The target was the IRS-type PTB domain of human Docking protein 1.

Target sequence: EGSQFWVTVQRTEAAERCGLHGSYVLRVEAERLTLLTVGAQSQILEPLLSWPYTLLRRYGRDKVMFSFEAGRRCPSGPGTFTFQTAQGNDIFQAVETAIHRQKAQGKAG

Starting minibinder sequence: PPPPREREEEIEVEVLARERGGGGRRRVRVRLHIRTITLPYDGVPDTEESLRRFIAAFIAYYQ

Predicted structure:
């Protein structure tokens, strides 16, 4: 179960390449970030893109943004995705927790 | 620890930006918190230029 956040996609070259514009849900899952939209007919969240943490080069935030740099092997292709949000700190912390938990499980012999 | 091709680091960057809503320009310090994970097999070099490009997305918001 992952935390979910409403975000607005800021225009970057990577976002434009993926046809992303406007608002989406960003879900912080155990091993990946997933971007979801609301289905026009169903009103159900539908996944659009996912970024496994192992394929991210870096990520960061301030109080009004959360952003990450996708590696070349991501389904989205490489580049920076930046999201306007009041919850940048919360998203960052959720990602940190997920990555730390993933690595602790891999190292906990 | 894992092999050197995977690393995590945390940096903090101070930027100068204009204050919004004031009608004029002012210097504003914004503290960015960035964590870097070097991909284990991607072939993309982790250069200072790639980091500067990532940081630029934050700075552009305040311009």
């Amino acid at each position: 179960e992952g935390s979910q956040f409403w975000v607005t996609v800021q225009r970057t070259e990577a976002a434009e390449r993926c046809g992303l514009h406007g608002s989406y849900v960003l879900r912080v899952e155990a091993e990946r970030l997933t971007l979801l939209t609301v289905g026009a007919q169903s009103q159900i969240l539908e996944p659009l893109l996912s970024w496994p943490y192992t394929l991210l080069r870096r990520y960061g935030r301030d109080k009004v943004m959360f952003s990450f740099e996708a590696g070349r092997r991501c389904p989205s292709g490489p580049g920076t995705f930046t999201f306007q949000t009041a919850q940048g700190n919360d998203i960052f912390q959720a990602v940190e927790t997920a990555i730390h938990r993933q690595k602790a499980q891999g190292k906990a012999g | 620890p894992p092999p050197p091709r995977e690393r995590e680091e945390e940096i903090e960057v101070e930027v100068l930006a204009r204050e919004r809503g004031g009608g004029g320009r002012r210097r504003v310090r914004v503290r960015l918190h960035i964590r870097t994970i070097t991909l284990p097999y991607d072939g993309v070099p982790d250069t200072e230029e790639s980091l500067r490009r990532f940081i630029a997305a934050f700075i552009a918001y305040y311009q």

All structures described here, and all gains, losses and neutral effects, are computational estimates rather than measurements.

Carrying F54A in its helix, the binder of trial 1 was predicted to bind as poorly as the starting design. Neither could be placed on the target with confidence, so the comparison said little about the value of the aromatic ring. The starting design remained the incumbent.

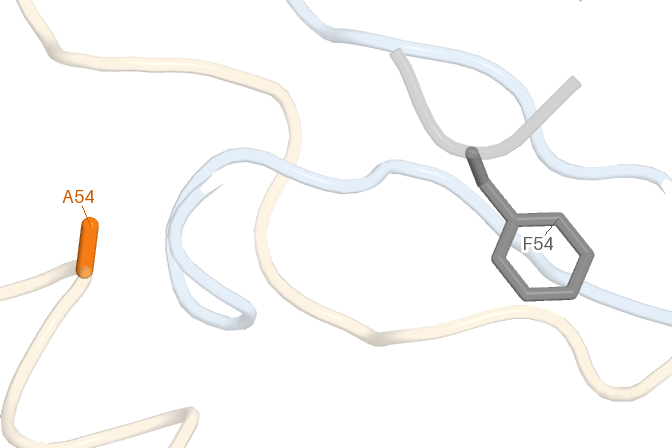
F54A, with the old binder laid onto the new pose, the old side chain in gray and the new in orange; target residues, blue in close-ups, are too distant to be drawn here. The close-ups each come from a single predicted structure, whose polar contacts are dashed; only those that persist from model to model count as bonds in the text.

In trial 2, evaluation of I37V suggested equally poor binding. Trimming a methyl group from this side chain in the second strand left the binder still without a reliable pose, and the edit was dropped.

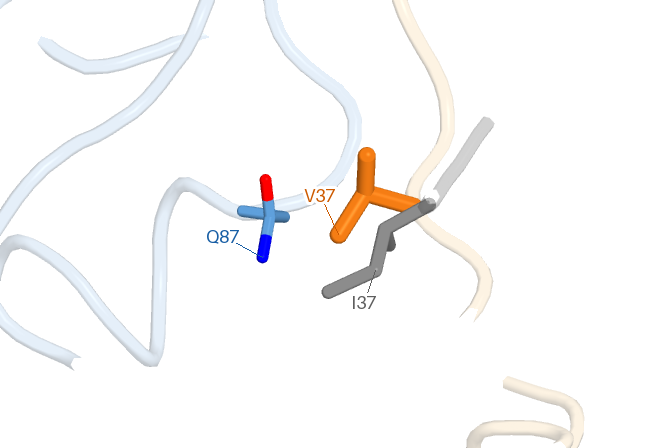
I37V and target Q87, with the old binder laid onto the new pose.

The edits of trial 3, E6D/A57T, greatly improved predicted affinity, and both entered the incumbent. The binder now had a defined pose. In its helix, T57 lay against target T80, hydrogen-bonded to target T82 and formed a backbone hydrogen bond with target Q10, while the loop residue D6 made no consistent contact. Threonine offers more packing surface than alanine and may have helped seat the helix on the target's sheet, but the effects of the two edits were not separated.

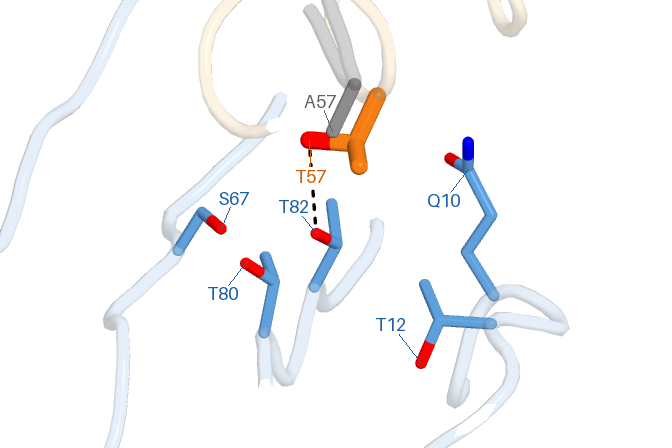
A57T with target Q10, T12, S67, T80 and T82.

Trial 4 introduced D42W, and the modelled hold on the target was neither tighter nor looser. In the binder's loop, D42 had formed a salt bridge with target R73. Tryptophan gave up the charge pairing but still rested against R73 and made a backbone hydrogen bond to it. Elsewhere, binder I37 gained contact with target I99, while binder T36 stopped packing against target R58. These exchanges may have balanced out, and the edit was not kept.

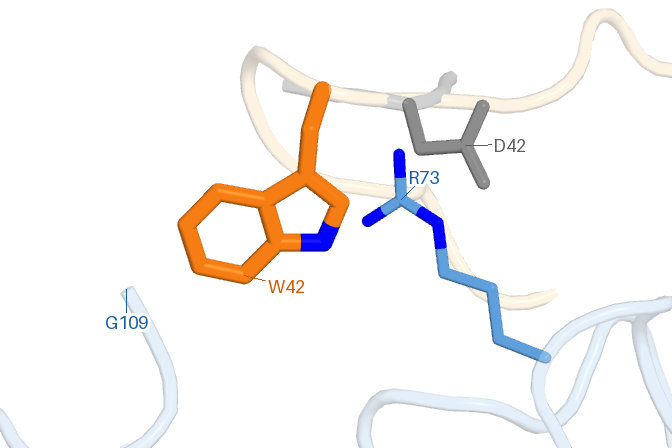
D42W with target R73 and G109, the old binder laid onto the new pose.

With T36R, the binder of trial 5 was predicted to bind worse than the incumbent. From the second strand, T36 had packed against target R58 and hydrogen-bonded to it, whereas R36 only grazed target R57 and R58. A long, positive side chain was probably repelled by these arginines and so failed to replace the close packing of threonine. The edit was discarded.

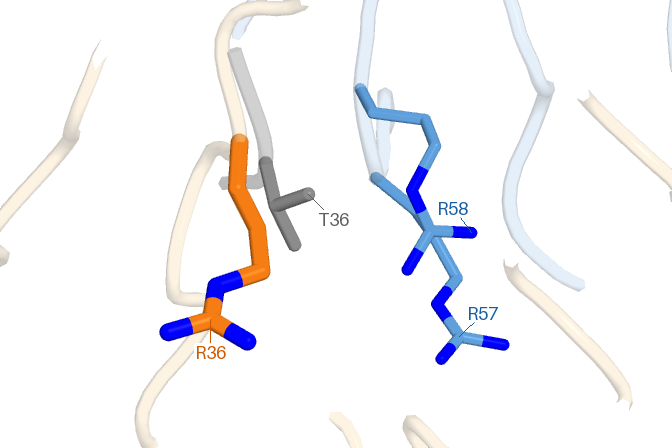
T36R with target R57 and R58.

Assessment of L32W/Y62N in trial 6 suggested poorer binding. Binder L32, in the second strand, had lain against target D62, and binder Y62, near the end of the helix, had hydrogen-bonded to the same aspartate. Both replacements hydrogen-bonded to it, and W32 packed against target D62 and K63. The pose also shifted, bringing binder D6 near target E96 and binder R35 near target R61. These like-charge pairings may have outweighed a new backbone hydrogen bond between R35 and R61, but the loss could not be assigned to either edit. Neither was retained.

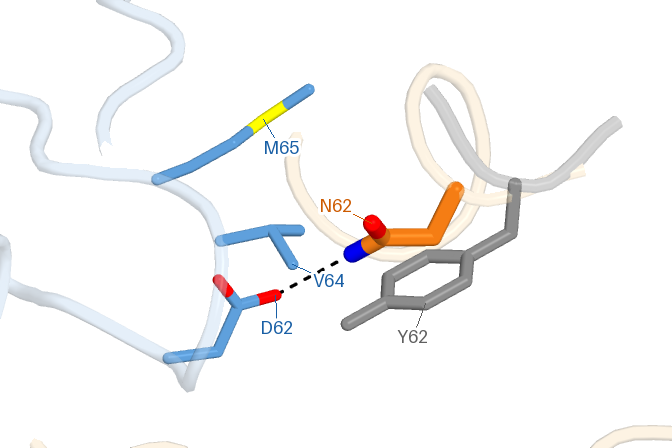
Y62N with target D62, V64 and M65.

In trial 7, T57V left predicted affinity about where it was. Valine has nearly the shape of threonine but no hydroxyl. At this helix position it lost the hydrogen bonds to target Q10 and T82 while packing against target T80 and T82, which implied that covering this patch mattered more than hydrogen bonding to it. The incumbent kept T57.

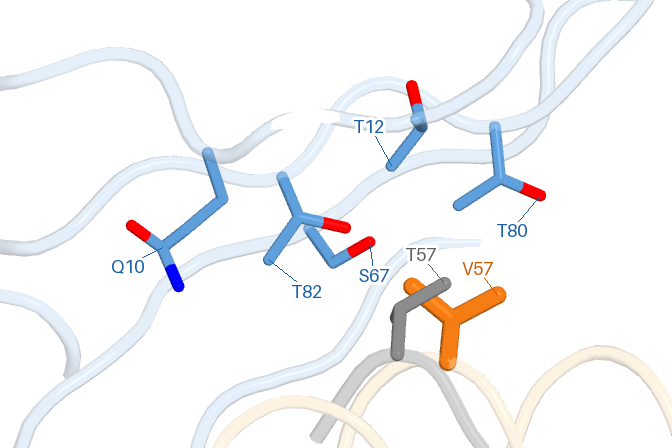
T57V with target Q10, T12, S67, T80 and T82.

Trial 8 combined R5W/R31Q, and the computed hold on the target became far looser. Binder R5, in the N-terminal loop, had made no lasting contact, and binder R31, in the second strand, had only brushed target R61 and D62. The edited binder nevertheless had no dependable pose. The earlier contacts did not explain so large a loss, and both edits were dropped.

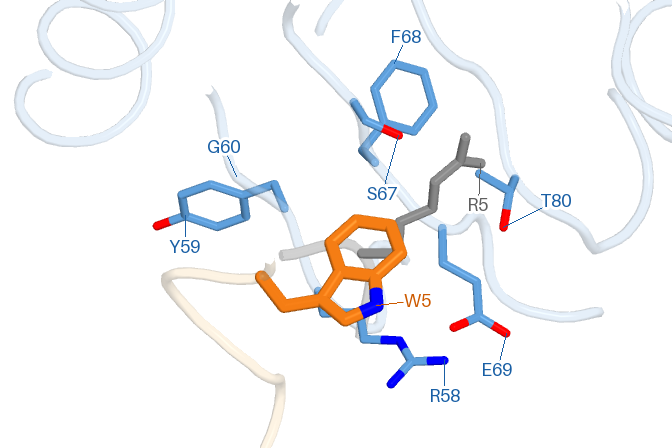
R5W with target R58, Y59, G60, S67, F68, E69 and T80, the old binder laid onto the new pose.

Carrying H33I/F58K in trial 9, the binder was expected to bind far worse than the incumbent. In the second strand, H33 had paired backbone to backbone with target R61, made a further hydrogen bond to it, and packed against it and target F92. In the helix, F58 had covered target G60, R61, D62, M65 and S67. After the edits the binder could no longer be placed reliably. A flat ring suits the surface left open by a glycine, and lysine would plausibly be costly to bury there beside an arginine. Isoleucine also lacks the polar groups of histidine, so either edit could have been responsible. Neither was kept.

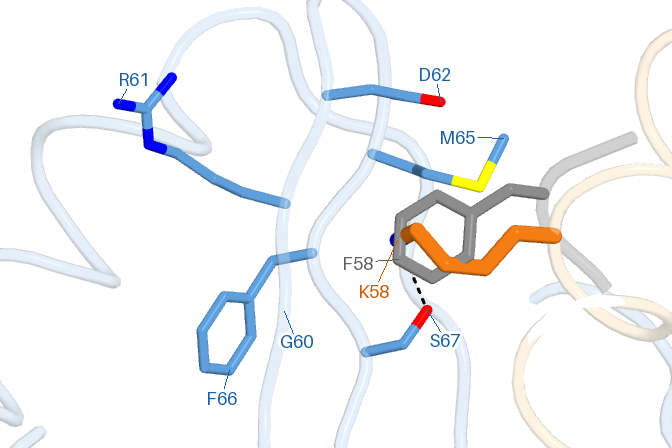
F58K with target G60, R61, D62, M65, F66 and S67.

Modelling R5E/L51E in trial 10 pointed to poorer binding. Binder position 5 had no persistent contact with either side chain. The helix residue L51 had leaned on target R58, but E51 scarcely reached it and formed no salt bridge, and the hydrogen bond from binder T36 to R58 also disappeared. An opposite charge nearby apparently did not substitute for packing, although a contribution from R5E could not be excluded. The incumbent was unchanged.

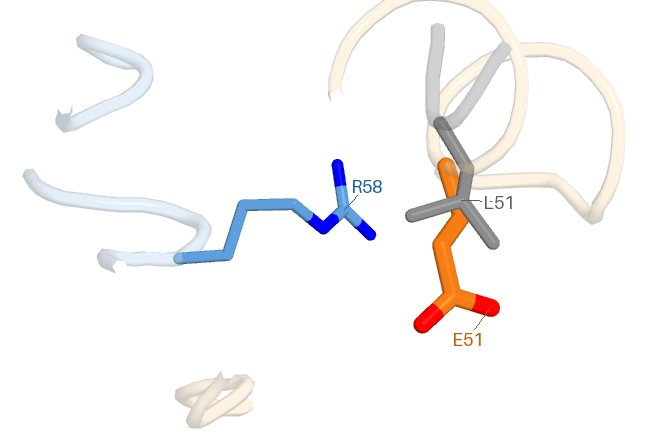
L51E with target R58.

The edit of trial 11, V44E, left estimated affinity essentially as it was. In the loop before the helix, V44 had made a backbone hydrogen bond with target R57 and touched target R72. E44 instead lay along R57 and formed a salt bridge with it. Exposed salt bridges compete with water, and this one may have done no more than repay the lost contacts. The incumbent again stood.

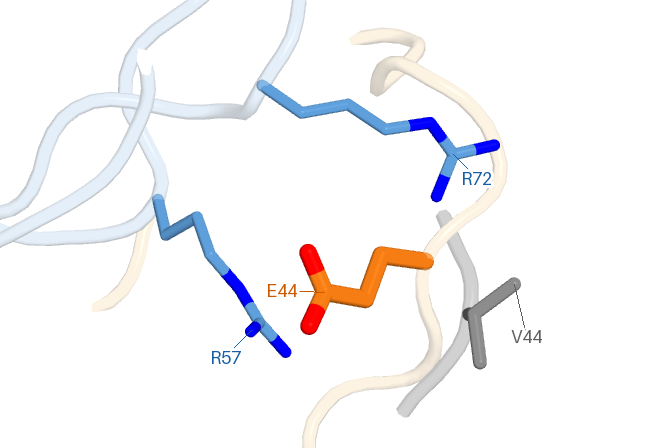
V44E with target R57 and R72.

Trial 12 introduced L32N, and the predicted hold on the target was far looser. Binder L32 had packed only against target D62, yet with asparagine no trustworthy pose remained. That contact alone seemed too small to account for the result. Asparagine is polar and generally less suited to strands than leucine, so it may have unsettled the strand that the binder presented to the target. The edit was rejected.

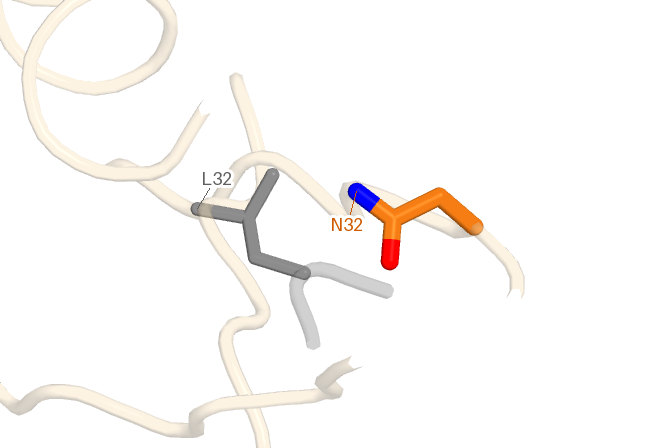
L32N, with the old binder laid onto the new pose and no target residue near enough to be drawn.

With Y61F, the binder of trial 13 was predicted to bind like the incumbent. Both side chains reached from the helix to target V64, M65 and Q84, which suggested that the ring supplied the packing and the hydroxyl was dispensable. The incumbent kept Y61.

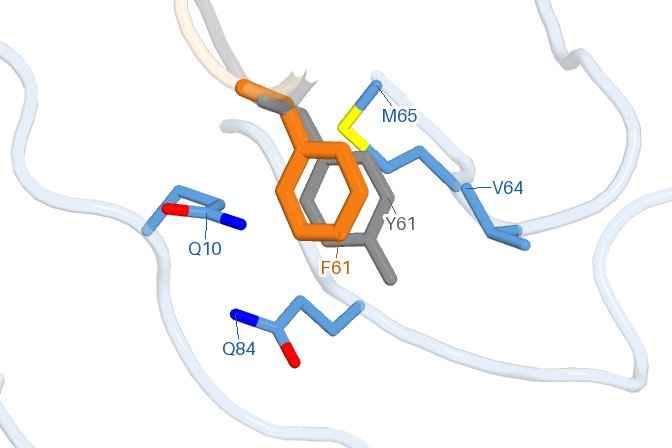
Y61F with target Q10, V64, M65 and Q84.

In trial 14, evaluation of V44E/I55V suggested slightly better binding, and both edits were carried forward. The loop residue E44 gave up valine's contacts with target R57 and R72, and this time only skimmed R57. Position 55, in the binder's helix, had no stable target contact before or after. Because V44E alone had been neutral, the small gain presumably came from I55V or from the combination, but the contacts did not reveal how.

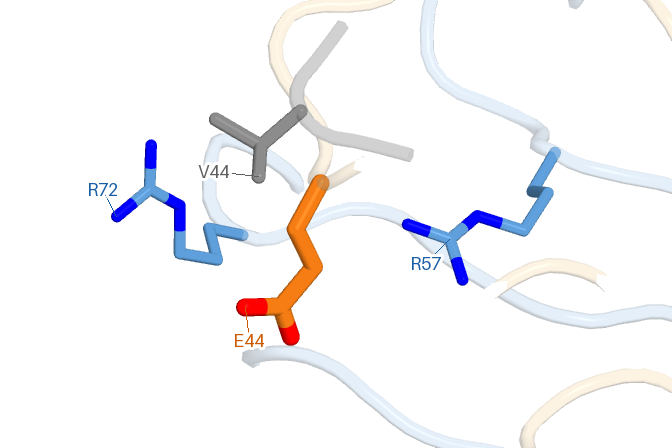
V44E with target R57 and R72.

In trial 15, T36I improved predicted affinity and joined the incumbent. Isoleucine lost threonine's hydrogen bond to target R58 but still packed against that residue. The second strand also appeared to slide along the target: binder R35 replaced binder H33 as the backbone partner of target R61, and binder V30 and L32 left target D62. Isoleucine keeps the strand-favoring branched shape of threonine and adds nonpolar surface, which probably suited the aliphatic stem of R58 without the repulsion inferred for T36R. The new strand alignment may also have contributed.

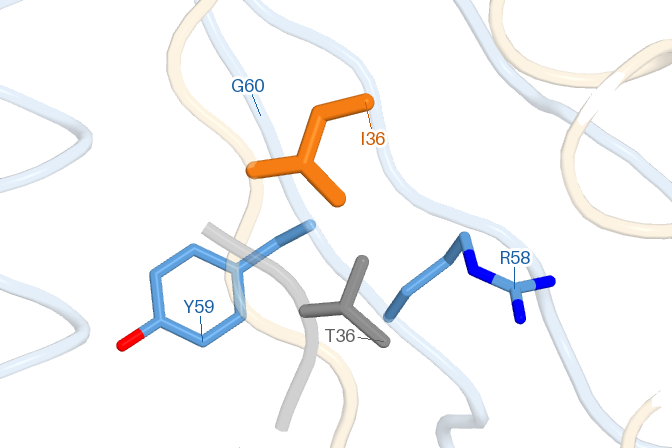
T36I with target R58, Y59 and G60, the old binder laid onto the new pose.

Trial 16 introduced T57F, and the modelled hold on the target became slightly tighter. Phenylalanine gave up the hydrogen bonds to target Q10 and T82, stayed against target T80 and extended to target T12, while binder Y61 gained contact with Q10. As with valine, packing seemed able to replace hydrogen bonding here. Losses around the start of the helix may have limited the gain: binder D46 lost its salt bridge with target R57, binder S50 its hydrogen bond to target E69, and binder L51 its contact with target R58. The edit was kept.

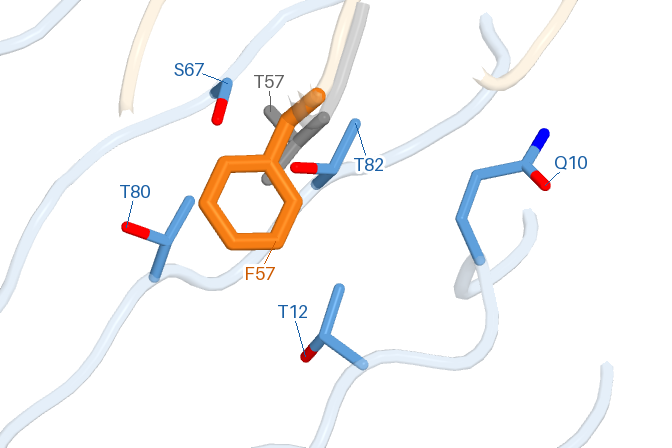
T57F with target Q10, T12, S67, T80 and T82.

The best design overall was that of trial 16, which differed from the start by E6D/T36I/V44E/I55V/A57F. It was predicted to bind far better than the starting design, with a confidently modelled interface.

Final sequence: PPPPRDREEEIEVEVLARERGGGGRRRVRVRLHIRIITLPYDGEPDTEESLRRFVAFFIAYYQ

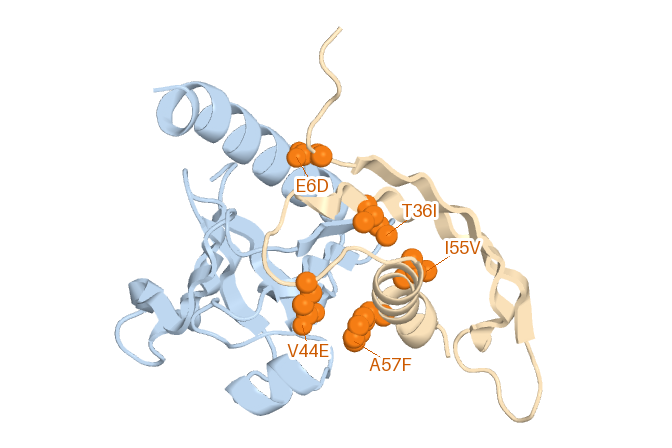
The final complex, with the target in pale blue, the binder in pale orange and the side chains that differ from the start as orange spheres.

Taken together, the predictions favored a binder that paired a strand with target residues R57 to R61 and laid a helix across the adjoining sheet. In the final model, binder R35, I37 and L39 made backbone hydrogen bonds with target R61, Y59 and R57, respectively. The aliphatic side chains of I37 and L39 between them covered target L56, Y59, F92 and I99, and R35 formed a salt bridge with target E96. At binder position 36, facing target R58, branched and nonpolar isoleucine was preferred to threonine, and threonine to arginine.

On the helix, the predictions favored an aromatic face. Binder F54 spread over target R58 to G60, S67 to E69 and T80, although it had been edited only before a pose existed. Binder F58 covered the patch around target G60 and M65, and binder F57 was slightly preferred to threonine against target T12 and T80. Either tyrosine or phenylalanine served at binder position 61. Around this core, binder Y41 lay against target L55, R57 and G71, and the acidic binder residues D6, E44 and D46 paired with target K103, R57 and R58, respectively, though no trial showed a gain from a salt bridge alone.

The predictions argued against a positive charge at binder position 36 and asparagine at position 32. Less certainly, because the edits came in pairs, they argued against putting charges in place of the binder's nonpolar L51 or F58, and against disturbing the second strand at positions 31 to 33, even where its contact with the target looked marginal.